# Designing a minibinder for a Sphingomonas methyltransferase

The target was methylated-DNA--[protein]-cysteine S-methyltransferase from Sphingomonas.

Target sequence: MYALDHASIATPIGTVQVAALGDAIASITIETGQPVSRGTSDAVRRAAIQIEQWFVGERDEFDLPLVPLDSDRGTALRHGIMMIGYGDIMSYGALAQKIGSGPRAVGQACARNPLPIIVPCHRVVNASGALGAYSGGGGSVTKQWLLAHEQRHRSQPSDRLL

Starting minibinder: MTPEELEKRKIEVYHEMAPFAWAVLYAFLDQLPTKKGKRASLAVLLKFLDEGREKVAELKSDEELEAYKAEFMAGIEQAMKELAEEFKRMQ

Predicted starting complex, target first:
């Protein structure tokens, strides 16, 4: 029997579970067929709201404290991934070059990413344009959905000033 | 049906309702493309999901669950249609 500081959110890609450690977000899991539950802490409730806003296309950036990683290298990799903008993509090699790392290290950071969606590893793809693997939810199908979602909302004409 | 079977059915019914509600929102999204429209559509969705979760928890039979599911699905479609029509009139 485990704590009830998780929130579970129904989304188009399945149930998104959010866990917090104190006031920081510790993990996100994308599953199907899981019970939906209200979160009890302010941290998970705030995260749930922002995730829902993201799925409807209202939000393109997150404002949530994240549990820090325990190494400078992991932190740099996470930061690099987070700098890829909404609706943009970057190859494993290009990102690695930008942050002074290697493409295998970038790939491992994506594969082990505890915070999918918030840390947007779905935006990192092969140089060929092939999506590559995705550790969340339904694998590459989920990654494809997330990318298509961002393209749809990025191109909406009503978000232009004119 | 046993209490365990009823609880399993409640979970199943909600997992049919919630993805349907999101699919309905997405079907109307082109008619609500502004940030204000997206915010309004999410507010409708969240109201339906909250009320649906609470209602499903109260029900005592599969017949009640199925009847409510149908009511919920028709209701969210109508609510999104009305919202889209309202935004069209404001333009």
């Amino acid at each position: 029997m485990y704590a009830l500081d998780h929130a579970s959110i129904a989304t188009p890609i399945g149930t998104v579970q959010v866990a917090a450690l104190g006031d920081a977000i510790a993990s996100i899991t994308i599953e199907t067929g899981q019970p939906v539950s209200r979160g009890t802490s302010d941290a998970v409730r705030r995260a749930a709201i922002q995730i829902e806003q993201w799925f409807v296309g209202e939000r393109d950036e997150f404002d949530l404290p994240l549990v820090p990683l325990d190494s400078d290298r992991g932190t740099a990799l996470r930061h690099g991934i987070m700098m890829i903008g909404y609706g943009d993509i970057m190859s494993y090699g290009a990102l690695a070059q930008k942050i002074g790392s290697g493409p295998r290290a970038v790939g491992q950071a994506c594969a082990r990413n505890p915070l999918p969606i918030i840390v947007p590893c779905h935006r990192v793809v092969n140089a060929s344009g092939a999506l590559g693997a995705y550790s969340g939810g339904g694998g590459s199908v989920t990654k494809q959905w997330l990318l298509a979602h961002e393209q749809r909302h990025r191109s909406q004409p009503s978000d232009r000033l004119l | 049906m046993t209490p365990e079977e009823l609880e399993k059915r409640k979970i199943e019914v909600y997992h049919e309702m919630a993805p349907f509600a999101w699919a309905v929102l997405y079907a109307f999204l082109d008619q609500l493309p502004t940030k204000k429209g997206k915010r309004a559509s999410l507010a409708v969705l969240l109201k339906f999901l909250d009320e649906g979760r609470e209602k499903v928890a109260e029900l005592k039979s599969d017949e009640e669950l199925e009847a409510y599911k149908a009511e919920f699905m028709a209701g969210i479609e109508q609510a999104m249609k009305e919202l889209a029509e309202e935004f069209k009139r404001m333009q």

All structures and binding outcomes were computed predictions, not measurements.

## Proline 33 to glycine and lysine 38 to glycine

The variant with proline 33 to glycine and lysine 38 to glycine looked, in the predictions, like a worse binder than the starting design. Neither could be placed reliably on the target, so contacts offered no explanation. Glycine may have loosened the binder's loop at position 33 and its second helix at position 38. The starting design remained the template, the best design so far and the basis for the next candidate.

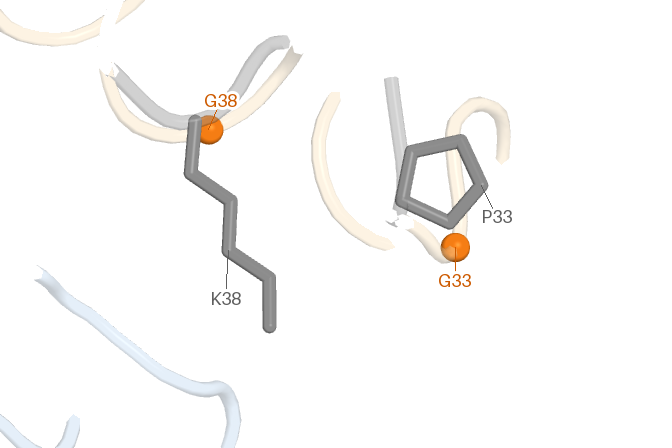
Binder proline 33 and lysine 38 to glycine, with the old binder laid onto the new pose and no target residue near enough to draw (in close-ups, old side chains are gray, new ones orange and target residues blue). In every panel, a dashed line is a polar contact in that particular model; a bond that most other predictions lack is treated as absent in the text.

## Isoleucine 11 to valine and tyrosine 14 to phenylalanine

The mutant with isoleucine 11 to valine and tyrosine 14 to phenylalanine looked like an improvement in predicted binding. A credible complex emerged, with the binder's first helix against a target loop: binder Val11 rested on target Gly33, and binder Phe14 on target Val36. Losing the tyrosine hydroxyl plausibly suited that nonpolar neighbor, although the two replacements were not tested separately. Both entered the template.

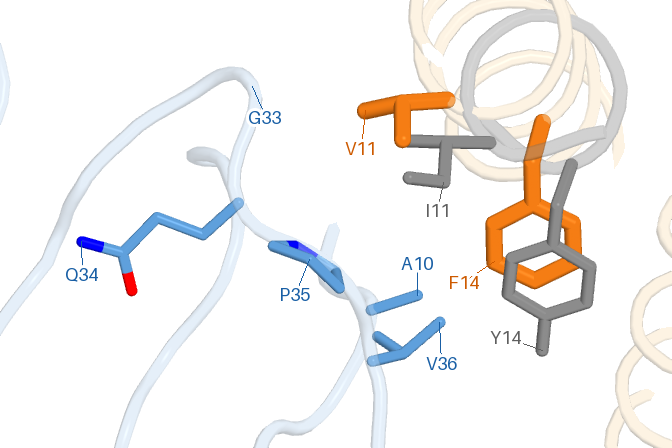
Binder isoleucine 11 to valine and tyrosine 14 to phenylalanine, with target Ala10, Gly33, Gln34, Pro35 and Val36.

## Leucine 32 to phenylalanine and methionine 80 to phenylalanine

Changing leucine 32 to phenylalanine and methionine 80 to phenylalanine pushed predicted binding essentially nowhere. Neither position, in the binder's loop and third helix respectively, touched the target consistently before or after. Elsewhere, gains and losses may have canceled. For example, binder Tyr26 gained a hydrogen bond to target His149 and binder Asp30 a salt bridge to target Arg152, while binder His15 and Lys38 lost hydrogen bonds. The template was unchanged.

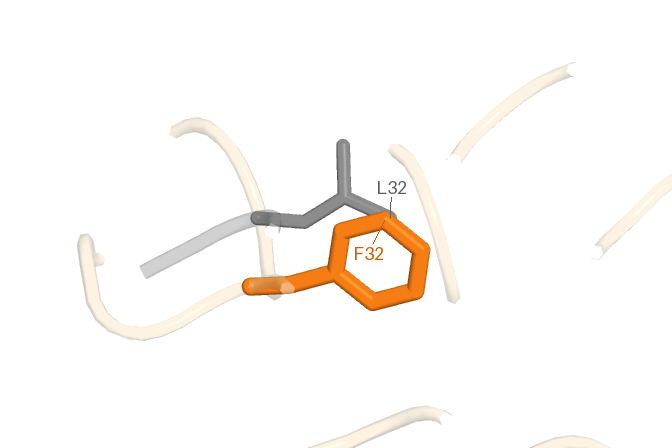
Binder leucine 32 to phenylalanine, with no target residue near enough to draw.

## Arginine 53 to asparagine, alanine 70 to lysine and methionine 80 to phenylalanine

For arginine 53 to asparagine, alanine 70 to lysine and methionine 80 to phenylalanine, the computed call was much better. Arg53, in the binder's second helix, had lain against target Val36 but close to the like charge of target Arg38. Neutral Asn53 only grazed Val36 and may have relieved that repulsion. Binder His15 lost its hydrogen bond to target Thr15. Positions 70 and 80, in the binder's third helix, made no lasting target contact, but could have contributed through the fold. All three replacements were carried forward.

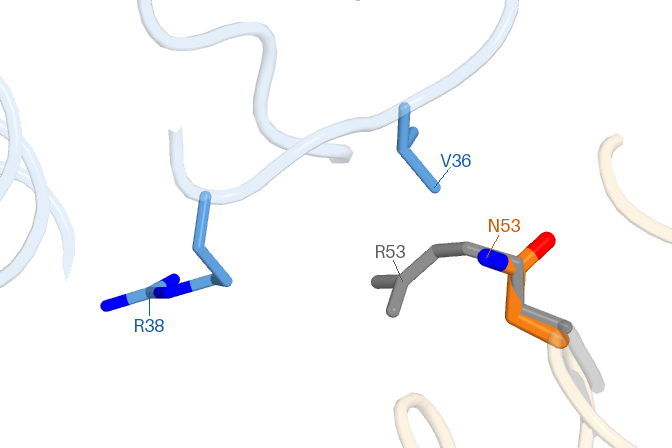
Binder arginine 53 to asparagine, with target Val36 and Arg38.

## Histidine 15 to threonine and glycine 75 to alanine

With histidine 15 to threonine and glycine 75 to alanine, the modelled interaction suffered. Binder His15 had touched target Gly33 and Gln34 and hydrogen-bonded to the Gln34 backbone. Threonine kept only the Gly33 contact, perhaps because it was too short to reach further. Binder position 75 stayed out of steady contact with the target. Neither replacement was kept.

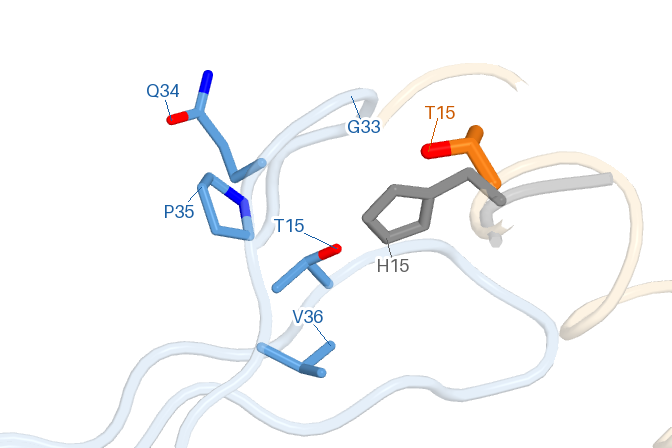
Binder histidine 15 to threonine, with target Thr15 and Gly33 through Val36.

## Histidine 15 to valine and asparagine 53 to histidine

The likely effect of histidine 15 to valine and asparagine 53 to histidine was much weaker predicted binding. Binder Val15 still met target Gly33, but its side chain could not form the hydrogen bond to target Gln34. Binder His53 sat more fully against target Val36 than asparagine had, without rescuing the candidate. The lost bond was a plausible cause shared with the threonine variant. The template stood.

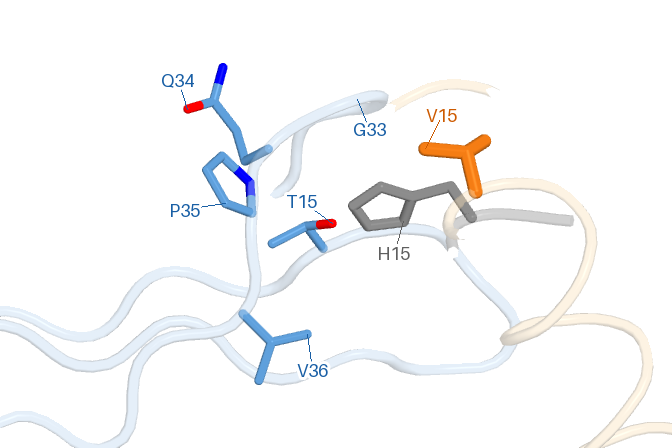
Binder histidine 15 to valine, with target Thr15 and Gly33 through Val36.

## Tyrosine 26 to tryptophan, lysine 38 to histidine and arginine 39 to leucine

The variant with tyrosine 26 to tryptophan, lysine 38 to histidine and arginine 39 to leucine looked like a far worse binder than the template in the predictions. Binder Tyr26 had nestled against target Pro12, Trp145 and His149 and hydrogen-bonded to the backbone of target Phe55. Binder Lys38 had bonded to the backbone of target Gly57, and binder Arg39 had formed a salt bridge with target Glu58. The candidate altered all these polar anchors together, had no dependable docking position, and was dropped.

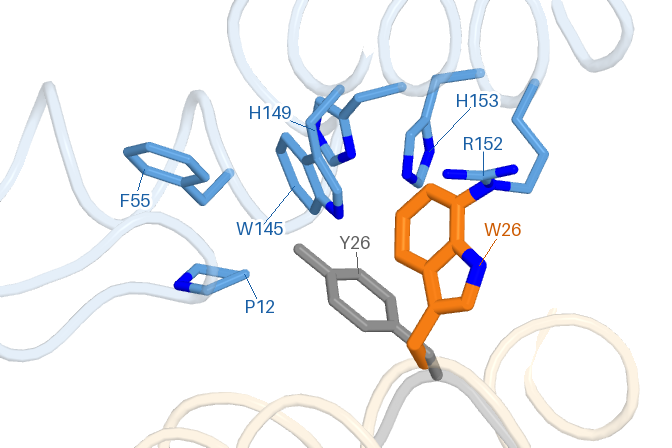
Binder tyrosine 26 to tryptophan, with target Pro12, Phe55, Trp145, His149, Arg152 and His153.

## Phenylalanine 14 to leucine and histidine 15 to arginine

The mutant with phenylalanine 14 to leucine and histidine 15 to arginine looked like a large step backward in predicted binding. The original binder rings had covered target Val36, Gly33 and Gln34; without them, the complex became uncertain. Arginine could donate hydrogen bonds, but its length and charge may have suited the Gln34 backbone site poorly, while leucine offered Val36 a smaller surface. Neither was retained.

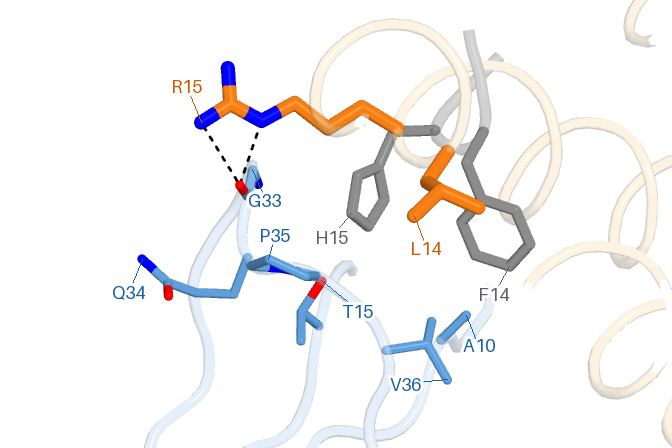
Binder phenylalanine 14 to leucine and histidine 15 to arginine, with target Ala10, Thr15 and Gly33 through Val36.

## Tryptophan 22 to glutamate and asparagine 53 to tryptophan

Changing tryptophan 22 to glutamate and asparagine 53 to tryptophan pushed predicted binding sharply downward. Trp22, in the binder's first helix, had spanned target Thr11, Pro12, Phe55 and Val56 and hydrogen-bonded to the backbone of target Ala10. Glutamate offered a charge to this largely nonpolar patch and lacked the ring's hydrogen-bond donor. Binder Trp53 also added bulk where asparagine had just brushed target Val36. No reliable complex emerged, and the template stayed.

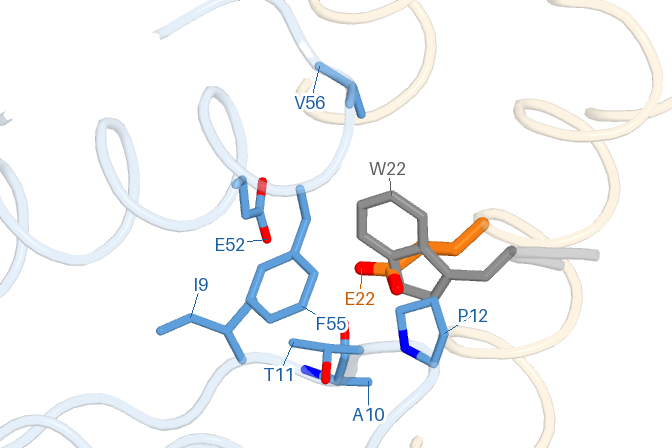
Binder tryptophan 22 to glutamate, with target residues including Ala10, Thr11, Pro12, Phe55 and Val56.

## Aspartate 30 to proline and leucine 42 to phenylalanine

For aspartate 30 to proline and leucine 42 to phenylalanine, the computed call was much worse. Binder Asp30 had paired with target Arg152, and binder Leu42 had fitted against Glu52, Gln53 and Val56 on a target helix. Proline removed the charge and probably disturbed the binder's first helix, while phenylalanine may have crowded the leucine site. The candidate lacked a trustworthy binding position and was discarded.

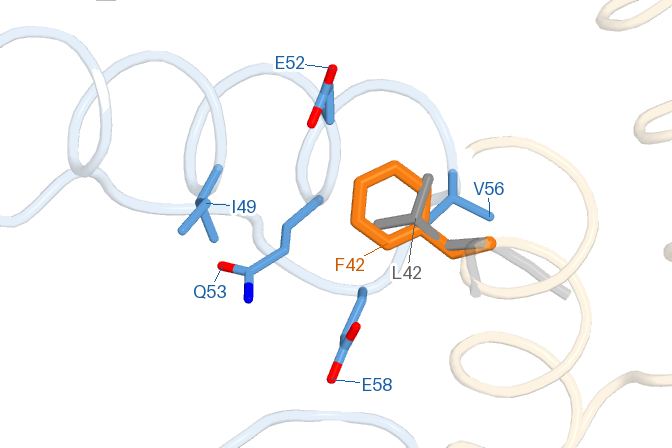
Binder leucine 42 to phenylalanine, with target Ile49, Glu52, Gln53, Val56 and Glu58.

## Alanine 18 to valine and lysine 38 to glutamate

With alanine 18 to valine and lysine 38 to glutamate, the modelled interaction suffered badly, and the binder's placement became uncertain. Binder Lys38 had run along target Val56, Gly57 and Glu58. Glutamate could not replace it as a hydrogen-bond donor to the Gly57 backbone, and it may have repelled Glu58. Binder Ala18 had only skimmed target Ala10, so the effect of enlarging it was unclear. The template was retained.

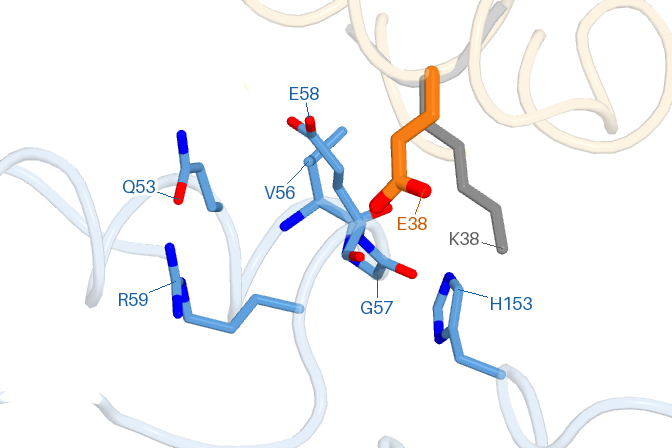
Binder lysine 38 to glutamate, laid onto the template's pose, with target residues including Val56, Gly57 and Glu58.

## Tyrosine 26 to proline and leucine 42 to tyrosine

The likely effect of tyrosine 26 to proline and leucine 42 to tyrosine was much weaker predicted binding. Proline removed the binder ring that had met target Pro12, Trp145 and His149, along with its bond to target Phe55, and risked kinking the helix. Tyrosine, like phenylalanine earlier, may have been too large for the binder's Leu42 site beside target Val56. No convincing complex was predicted, and neither replacement was kept.

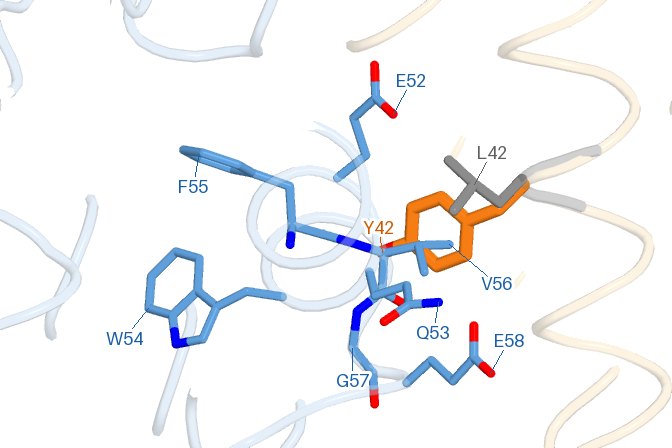
Binder leucine 42 to tyrosine, laid onto the template's pose, with target Glu52 through Glu58.

## Valine 11 to tyrosine, histidine 15 to asparagine and lysine 38 to tyrosine

The variant with valine 11 to tyrosine, histidine 15 to asparagine and lysine 38 to tyrosine looked like a far poorer predicted binder than the template. It put a large ring where binder Val11 had lightly touched target Gly33 through Pro35. It also replaced the binder side chains bonded to the backbones of target Gln34 and Gly57. Although polar, the newcomers may have had the wrong reach. With no reliable placement, the causes could not be separated, and the candidate was set aside.

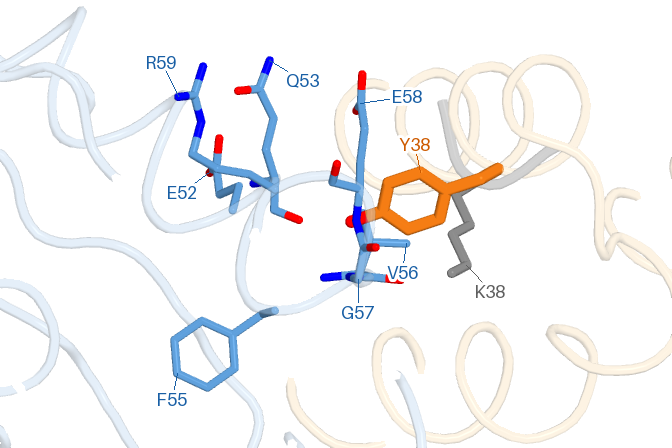
Binder lysine 38 to tyrosine, laid onto the template's pose, with target residues including Val56, Gly57 and Glu58.

## Lysine 35 to arginine and asparagine 53 to glutamine

The mutant with lysine 35 to arginine and asparagine 53 to glutamine looked like a major setback for predicted binding. Lys35, in the binder's second helix, had hydrogen-bonded to the backbone of target Glu58; Arg35 instead touched target Asp159 and bonded to it through backbone. Binder Gln53 gained closer contact with target Val36 and a hydrogen bond to its backbone. These contacts did not readily explain so large a decline. The template was unchanged.

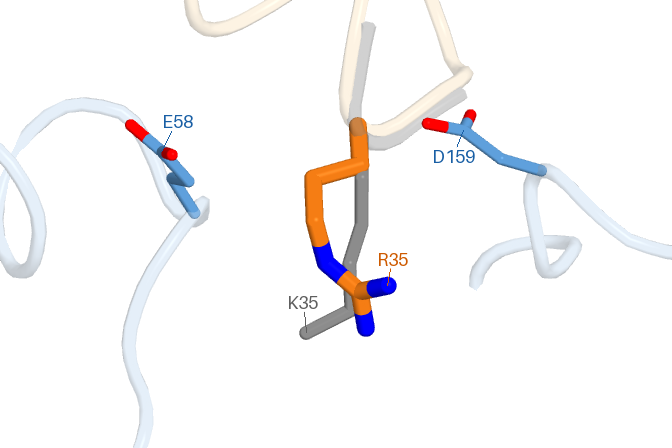
Binder lysine 35 to arginine, with target Glu58 and Asp159.

## Leucine 29 to alanine and aspartate 30 to tyrosine

Changing leucine 29 to alanine and aspartate 30 to tyrosine pushed predicted binding steeply downward. Binder Leu29 had leaned on target His153, next to the salt bridge between binder Asp30 and target Arg152. Trimming one side chain and neutralizing the other probably weakened the hold on that target helix. The docking became uncertain, and both replacements were dropped.

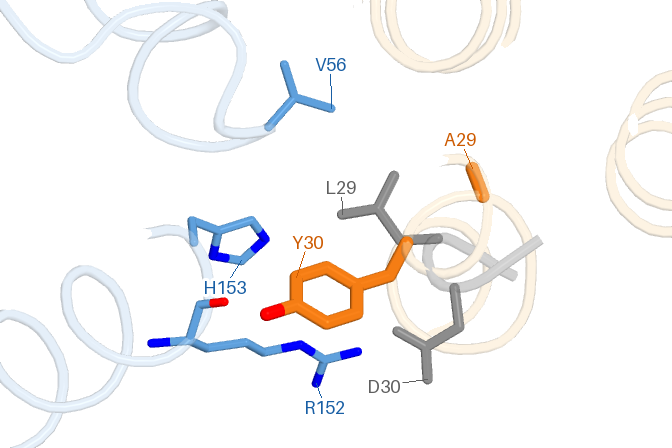
Binder leucine 29 to alanine and aspartate 30 to tyrosine, laid onto the template's pose, with target Val56, Arg152 and His153.

## Leucine 32 to phenylalanine and phenylalanine 87 to isoleucine

For leucine 32 to phenylalanine and phenylalanine 87 to isoleucine, the computed call was better. Neither position, in the binder's loop and third helix respectively, held a steady target contact before or after. However, binder Val11 settled against target Gly33, and binder Leu29 against target Val56. This suggested an indirect effect on how the helices were presented. Both replacements entered the template.

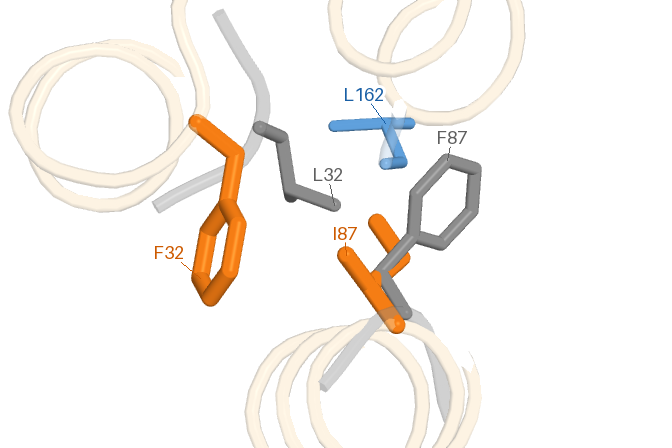
Binder leucine 32 to phenylalanine and phenylalanine 87 to isoleucine, with target Leu162.

## Valine 11 to alanine and leucine 29 to phenylalanine

With valine 11 to alanine and leucine 29 to phenylalanine, the modelled interaction suffered greatly. Binder Ala11 lost valine's contact with target Gly33. Binder Phe29 merely grazed target Val56 and Arg152, whereas leucine had fitted against Val56. Binder Lys38 also lost its bond to the target Gly57 backbone. One side chain may have been too small and the other too bulky. The template stood.

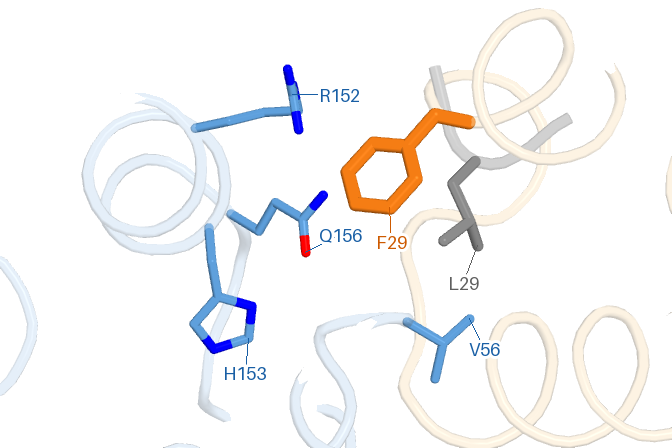
Binder leucine 29 to phenylalanine, with target Val56, Arg152, His153 and Gln156.

## Threonine 34 to aspartate and isoleucine 87 to phenylalanine

The likely effect of threonine 34 to aspartate and isoleucine 87 to phenylalanine was predicted binding about as strong as before. Thr34, in the binder's loop, had only brushed target Leu162, and aspartate made no lasting contact. Binder position 87 remained without steady target contact. Restoring its phenylalanine at no clear cost hinted that isoleucine was dispensable, unless Asp34 compensated. Neither replacement was adopted.

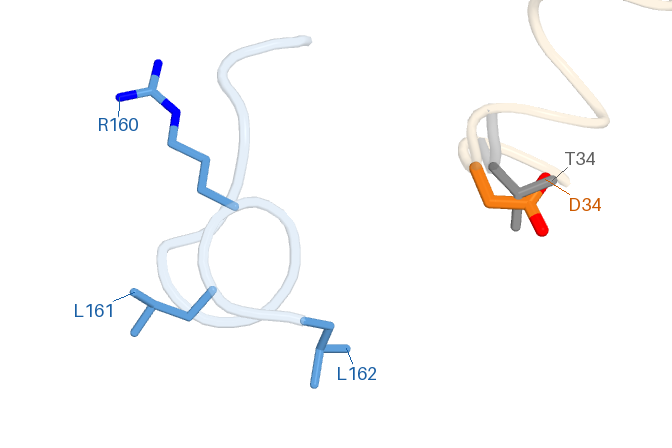
Binder threonine 34 to aspartate, with target Arg160, Leu161 and Leu162.

## The final design and what the predictions favored

The best design carried Val11, Phe14, Phe32, Asn53, Lys70, Phe80 and Ile87 as replacements. It had a confidently modelled interface and was predicted to bind far better than the starting design.

Final minibinder: MTPEELEKRKVEVFHEMAPFAWAVLYAFLDQFPTKKGKRASLAVLLKFLDEGNEKVAELKSDEELEAYKKEFMAGIEQAFKELAEEIKRMQ

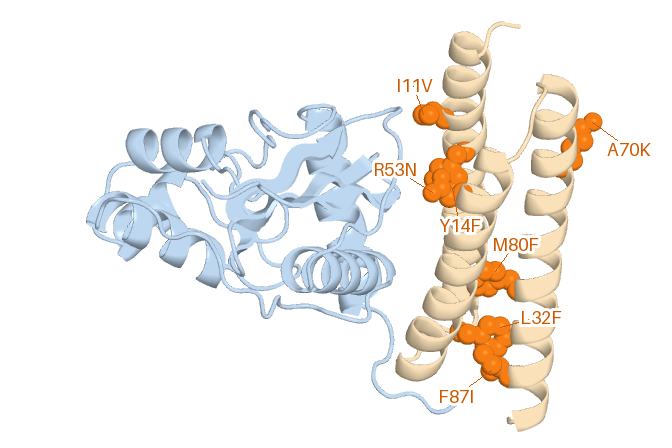
The whole final complex, with the target pale blue, the binder pale orange and side chains that differ from the start as orange spheres.

Because replacements came in groups, the preferences at individual positions were inferences. At the center, the predictions favored binder Trp22 and Tyr26, aromatic side chains that met target Pro12 and hydrogen-bonded to the backbones of target Ala10 and Phe55, respectively. Beside them, binder leucines 25, 29, 42 and 46 supplied medium-sized nonpolar surfaces for target Glu52, Gln53 and Val56.

Along the target loop from Gly33 to Val36, the predictions favored a compact binder Val11, an aromatic Phe14, a hydrogen-bonding His15 and a small, neutral Asn53. Around target Gly57 and Glu58, they favored the long, positive side chains of binder Lys38 and Arg39.

The predictions argued against positive charge near target Arg38, negative charge near target Glu58, aromatic rings at binder positions 29 and 42, proline within the binder's first helix, and any replacement that gave up the hydrogen bonds from binder His15, Trp22, Tyr26 or Lys38 to the target backbone.